User: The target is a MaoC-like domain-containing protein from Bacillaceae, and the binder is a nanobody, numbered sequentially rather than by an antibody scheme. Where do they meet?

Target: MFNLIQWTIKQEDIESYAHASGDHNPIHTDAEYAIKAGLPGCIAHGMLVMALGSRAIDEWCAEPLTSYDARFQAMTYPDEPLAIKGSWINEEAGKGSVIIENEAGEVKMKGIFTVKR

Starting nanobody: QVQLQESGGGLVQPGGSLRLSCAASGFTYRILRDSWVRQAPGKGLEVVSDINPSSGRIYYADSVRGRFTISRDNAKNTLYLQMNSLKPEDTAVYYCAKLIRRGPGRMSHYRGPGTQVTVSS

Predicted complex (target, then binder):
Amino acid sequence: MFNLIQWTIKQEDIESYAHASGDHNPIHTDAEYAIKAGLPGCIAHGMLVMALGSRAIDEWCAEPLTSYDARFQAMTYPDEPLAIKGSWINEEAGKGSVIIENEAGEVKMKGIFTVKR
Amino acid sequence: QVQLQESGGGLVQPGGSLRLSCAASGFTYRILRDSWVRQAPGKGLEVVSDINPSSGRIYYADSVRGRFTISRDNAKNTLYLQMNSLKPEDTAVYYCAKLIRRGPGRMSHYRGPGTQVTVSS
């Protein structure tokens, strides 16, 4: 098991990501729009959540990522504390798993990664 | 099975040029971001340039702006990096990386094995 990493996405981070990525879907940046769409407020981009996982993998592993497959299972909200957990599936092959969940144990993303061996 | 293969690296003198290619196969998924990243000896990974194929938006790191040009050939599914006015500081292993949408709620990131670029007198 890798050391737990904790991270909280802020609305500022989401807006910076929208600017840098060009993904201006209003469900990420316009709370009124998100509420009308049936959400409790703005949500983080899937790519931003995936990036938290890759940063954790880079911290855990000296070898560079070669592949990283993410499946999103719930929306991630600003100011929601997240726990990033990981473990080897096959350490000799450089294959591992990463999971991002909130304090209540709600899974946001499950990932499978490989690092160079 | 997704496969990425870089080519075009080598030894070149300062001021020289190289053209890197990244051939991609094994998928028909939409590419969200198509990137060149490099790792110089003893350093971490640096994003050199990337392109969003849908919007055409291009990013260059400040260290390469004006010297490097990223482009794609969609018909050949090939990503290129034209590197001009090369400096010893550009010495690194260069990787292509792709972020791919595989379906609803699923994204995958792939990086090739890399090609060595060495700039030395």

Advisor: The site is the target's T66 to F72 strand and the nearby helices and loops. The binder's CDR3 forms backbone hydrogen bonds along that strand, while its L99 and M107 rest against target M47 and M50. All structures and binding changes here are computed, not measured.

User: What does the CDR3 replacement H109M do?

Advisor: Binder H109 has a backbone hydrogen bond with target Y68. The variant ranks better and becomes the baseline, the design that subsequent replacements are made on and compared with. M109 keeps the bond and adds nonpolar contact with target L65, while a salt bridge to target D69 passes from binder R106 to R102. Which change matters is unclear.

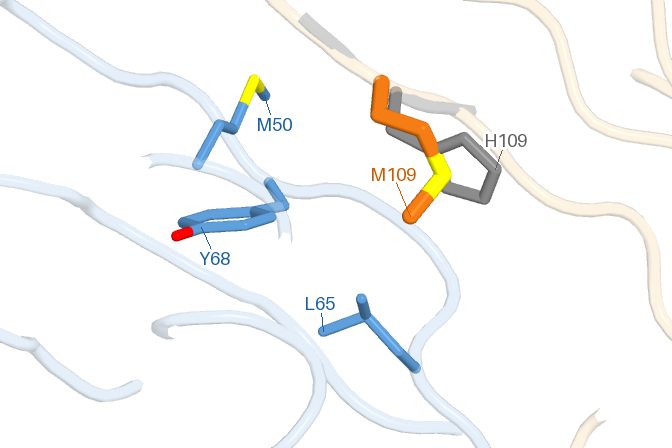
H109M near target M50, L65 and Y68, with the old side chain gray, the new one orange and target residues blue. These views use one predicted model apiece and draw its polar contacts as dashes; the description keeps to bonds found in a majority of the models.

User: What about P104E+R106Q, also in CDR3?

Advisor: Binder P104 has no lasting contact, and R106 lies against target R71, positive beside positive. Predicted binding is essentially unchanged, so the baseline stays. Q106 still touches R71, and E104 finds no partner. Removing the like-charge pairing brings no evident benefit in this combination.

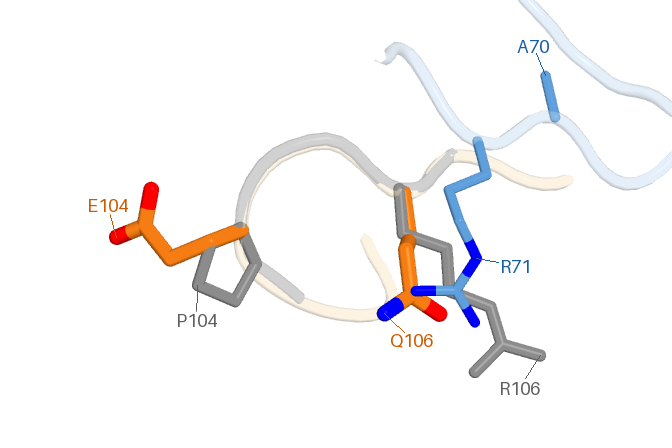
P104E+R106Q with target A70 and R71.

User: And S108R in the same loop?

Advisor: Binder S108 touches and hydrogen-bonds to target D69. The variant ranks about the same and is not kept. Binder R108 and R106 both form salt bridges with D69, but M107 loses contact with target G46, so gains and losses may cancel.

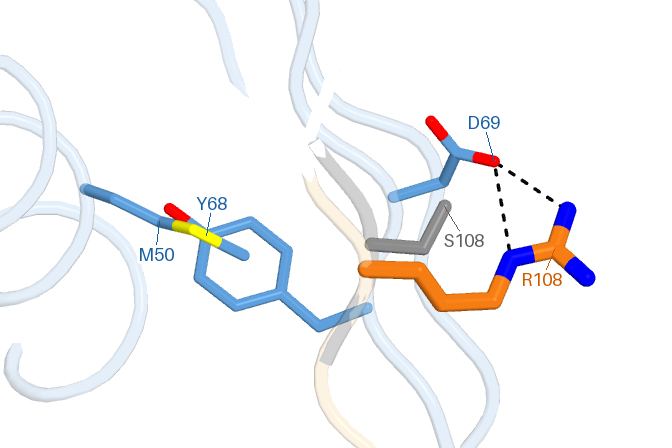
S108R with target M50, Y68 and D69.

User: How does R57N in CDR2 fare?

Advisor: Binder R57 rests on target G22. The calculation has no real preference, and arginine stays. N57 only grazes target S21 and G22, suggesting that the long side chain contributes little here.

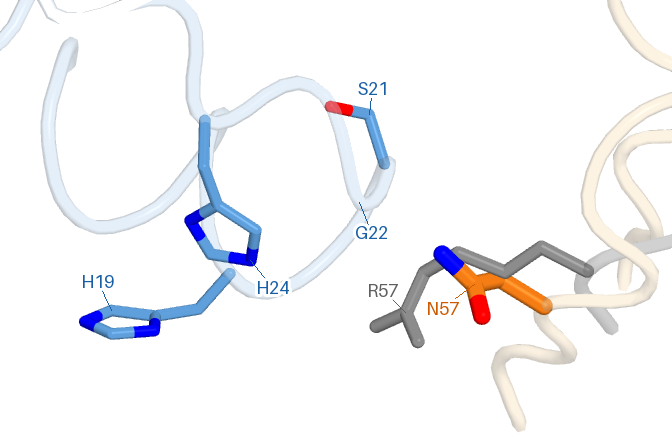
R57N with target H19, S21, G22 and H24.

User: What happens with G105F+M109H?

Advisor: In CDR3, binder G105 and M109 make backbone bonds to target F72 and Y68, respectively, and M109 touches target L65. The pair ranks level with the baseline and is set aside. Both bonds survive, the phenylalanine adds no contact, and the L65 contact disappears.

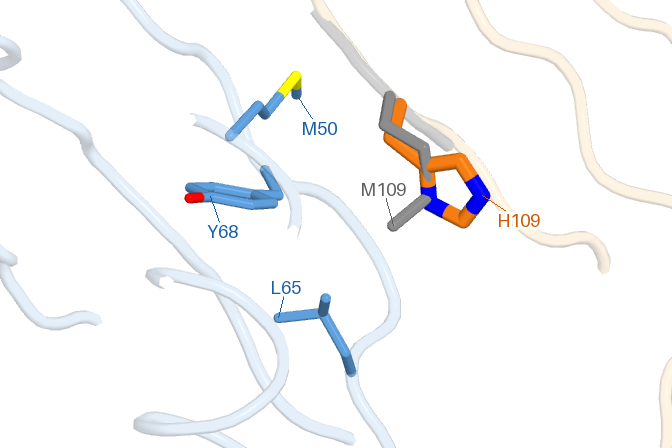
M109H with target M50, L65 and Y68.

User: And M109D alone?

Advisor: This replaces the same methionine beside target L65 and Y68. Predicted binding is about unchanged, and M109 stays. Aspartate loses L65 but holds the backbone bond, and binder R106 regains its bridge to target D69. Since a charged residue is tolerated, nonpolar contact alone does not explain methionine's earlier gain.

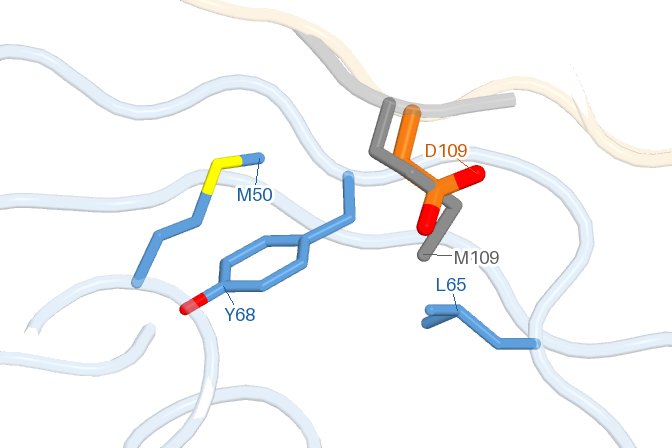
M109D with target M50, L65 and Y68.

User: What does G105S+R106Y do?

Advisor: Binder G105 bonds to the backbone of target F72, and R106 sits against target R71. The calculation favors the pair, which enters the baseline. S105 keeps the bond and also presses on F72, while Y106 spans target D69 and R71. A closer fit along the strand may help, though neither replacement can be credited separately.

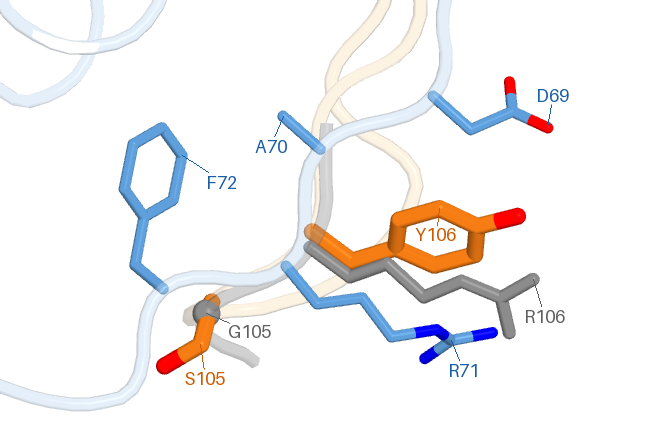
G105S+R106Y with target D69, A70, R71 and F72.

User: What if Y106R restores the arginine?

Advisor: Binder Y106 lies across target D69 and R71. The reversal ranks about the same, so tyrosine remains. Arginine forms a salt bridge with D69 but brings its charge close to R71. Tyrosine is apparently not required for the preceding gain.

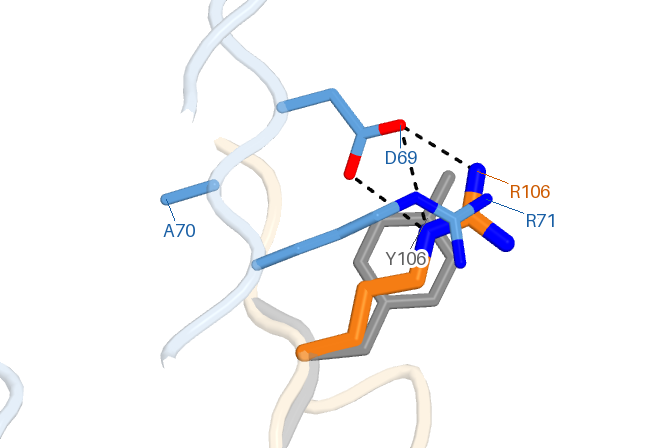
Y106R with target D69, A70 and R71.

User: How about R102Y+M107Q in CDR3?

Advisor: Binder R102 only brushes target D69, whereas M107 nestles among target G46, M47, M50 and F72 and bonds to the A70 backbone. Predicted binding is greatly reduced, and the variant is dropped. It has no reliable modelled placement, so new contacts cannot be read. A polar amide in that nonpolar pocket is a plausible cause, but R102Y may contribute.

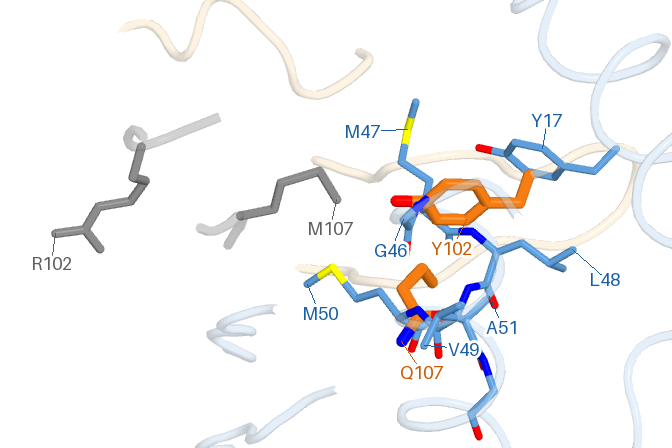
R102Y+M107Q laid onto the earlier design's pose, with target residues including G46, M47 and M50.

User: What comes of L32I+S108R?

Advisor: Binder L32, in CDR1, lightly touches target M47, and S108 hydrogen-bonds to target D69. This pair is disfavored by the calculation and discarded. I32 has no stable contact, R108 bridges to D69, and binder M107 again loses target G46. S108R was neutral on an earlier baseline, which casts suspicion on L32I without isolating it.

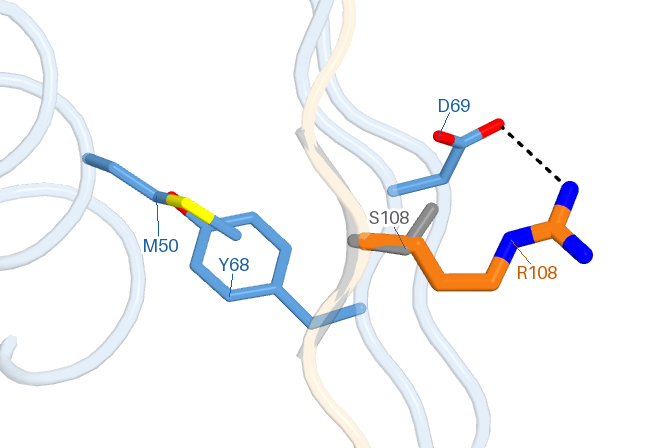
S108R with target M50, Y68 and D69.

User: And R33L+R57N, across CDR1 and CDR2?

Advisor: Binder R33 touches target S21 and bonds to its backbone, while R57 now bonds to the target H19 backbone and touches G22. The result is computed to be neutral, leaving the baseline in place. Those contacts largely vanish, but binder N52 picks up a bond to S21 and L45 meets target D58, perhaps compensating.

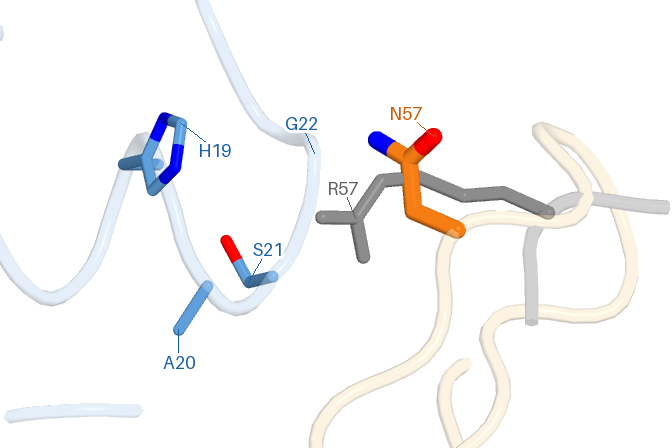
R57N with target H19, A20, S21 and G22.

User: What does N52F in CDR2 do?

Advisor: In the baseline, binder N52 has no persistent target contact. Predicted binding is improved, and F52 is carried forward. The ring settles on target S21, as does binder R57, and framework R111 gains a salt bridge with target D58. A large ring plausibly fills space beside the helix that asparagine leaves open.

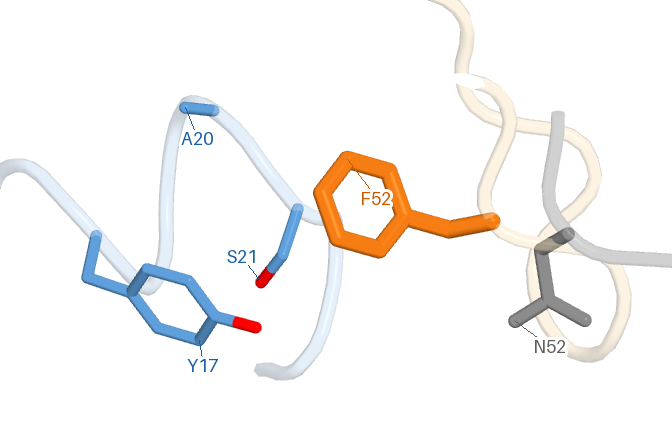
N52F with target Y17, A20 and S21.

User: How does M107F+S108R compare?

Advisor: Binder M107 occupies the pocket of target G46, M47, M50 and F72, and S108 bonds to target D69. The variant ranks worse and is not retained. F107 keeps the pocket contacts except G46, and R108 bridges to D69. A rigid ring may fit less well than flexible methionine, although S108R alone also costs the G46 contact.

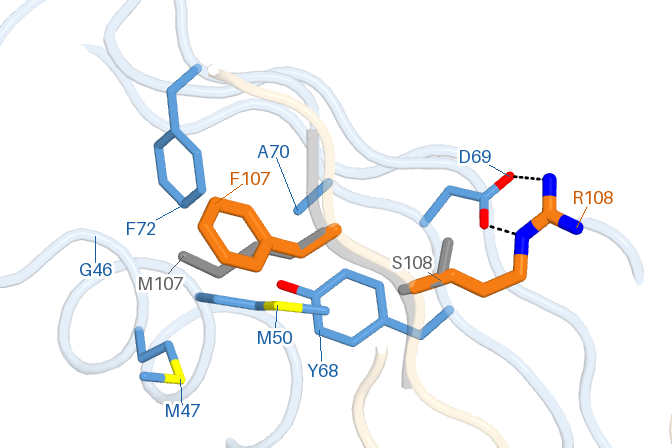
M107F+S108R with target residues including G46, M47, M50, D69 and F72.

User: What about S105K?

Advisor: Binder S105 leans on target F72 and shares a backbone bond with it. Predicted binding hardly moves, and serine stays. Lysine keeps only the bond, which every residue tried here makes, so the side chain seems secondary.

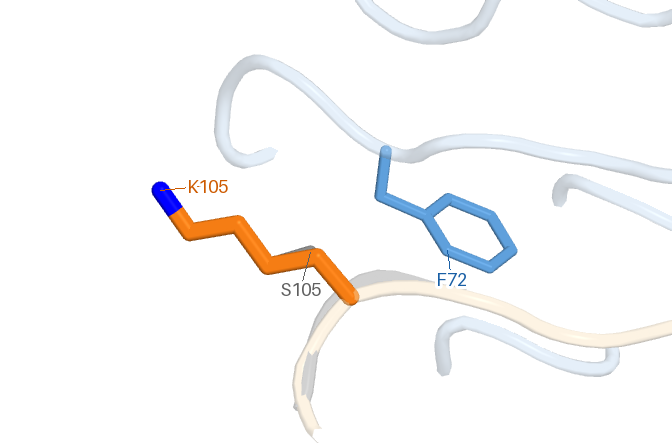
S105K with target F72.

User: What happens with F52I?

Advisor: Binder F52 rests against target S21. The replacement is computed to be unfavorable, so F52 stays. Isoleucine still reaches S21, but the bridge from binder R111 to target D58 is lost. A smaller, branched side chain may seat the binder differently.

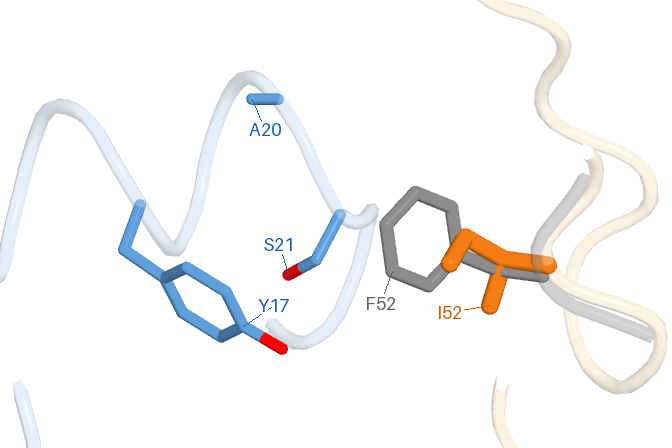
F52I with target Y17, A20 and S21.

User: And F52L?

Advisor: Leucine replaces the same ring on target S21. It ranks worse than the baseline and is dropped. Again the S21 contact persists and the bridge to target D58 disappears, suggesting that nonpolar character alone is not enough.

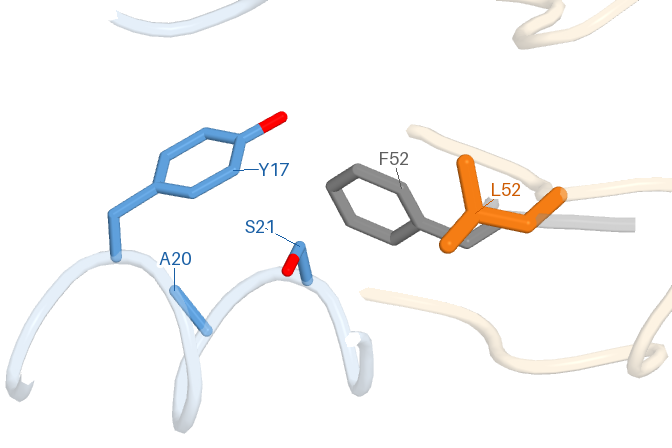
F52L with target Y17, A20 and S21.

User: What about F52Q?

Advisor: Here an amide replaces the ring against target S21. The calculation disfavors it, and the baseline stands. Q52 hydrogen-bonds to the S21 backbone, but binder L32 and R57 lose their packing against target M47 and S21, respectively. The bond apparently cannot substitute for the ring's shape.

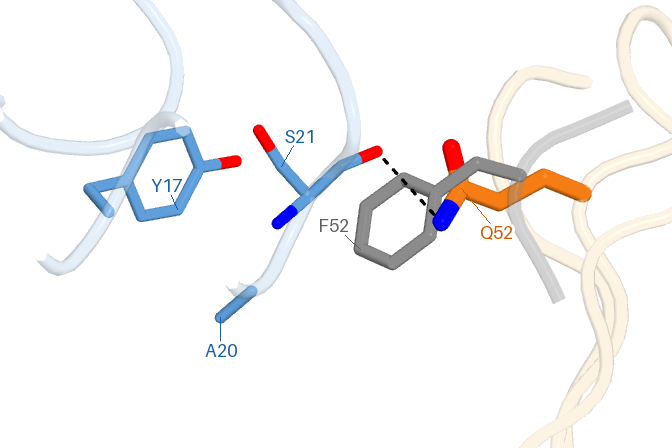
F52Q with target Y17, A20 and S21.

User: How does P53A+R57N in CDR2 fare?

Advisor: Binder P53 has no regular contact, while R57 bonds to the target H19 backbone and touches S21. The pair is favored by the calculation and becomes the baseline. A53 makes no steady contact either, and N57 preserves both of arginine's, but binder F52 now also reaches target Y17 and A20. Removing proline may let the loop settle closer, though P53A is never tested alone.

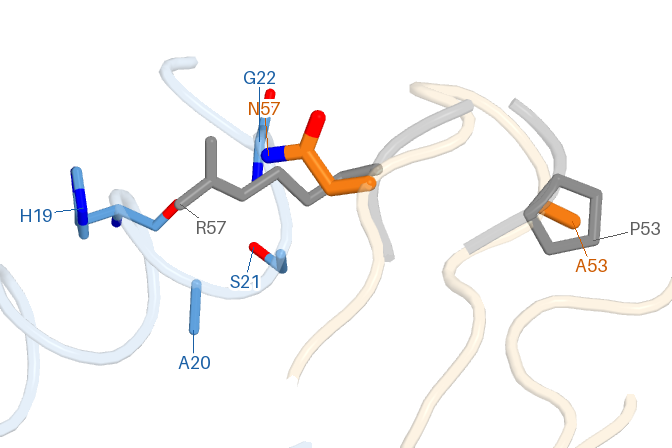
P53A+R57N with target H19, A20, S21 and G22.

User: Which design is best overall?

Advisor: This latest baseline, which ranks far better than the start and has a confidently predicted interface. It carries N52F+P53A+R57N+G105S+R106Y+H109M.

Final nanobody: QVQLQESGGGLVQPGGSLRLSCAASGFTYRILRDSWVRQAPGKGLEVVSDIFASSGNIYYADSVRGRFTISRDNAKNTLYLQMNSLKPEDTAVYYCAKLIRRGPSYMSMYRGPGTQVTVSS

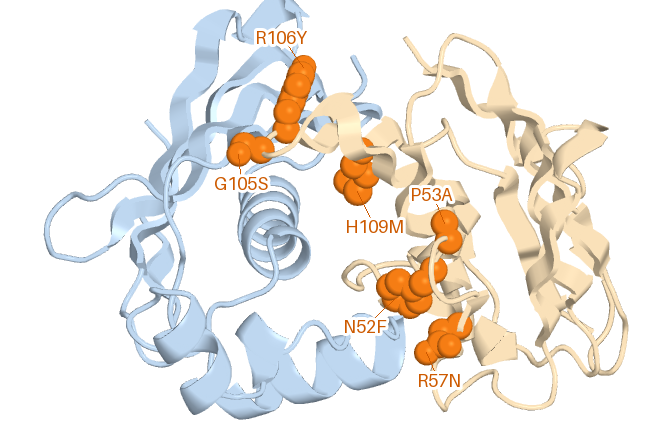
The final complex, with the target pale blue, the binder pale orange and side chains that differ from the start as orange spheres.

User: What does this target want from a binder?

Advisor: The predictions favor a backbone paired with the target strand, with binder positions 105, 107, 109 and 111 bonding to target F72, A70, Y68 and T66. Binder positions 105, 106 and 109 accept varied side chains. The nonpolar patch around target M47 and M50 is covered by binder M107, L99 and L32. Variants with glutamine or phenylalanine at 107, or isoleucine at 32, rank worse, though each carries a second replacement. Serine suffices at binder 108, where an arginine salt bridge to target D69 brings no predicted gain.

At the helix bearing target Y17, A20 and S21, the predictions favor phenylalanine at binder 52, accompanied by the A53 and N57 pair. They argue against trading that aromatic ring for a smaller aliphatic or polar side chain.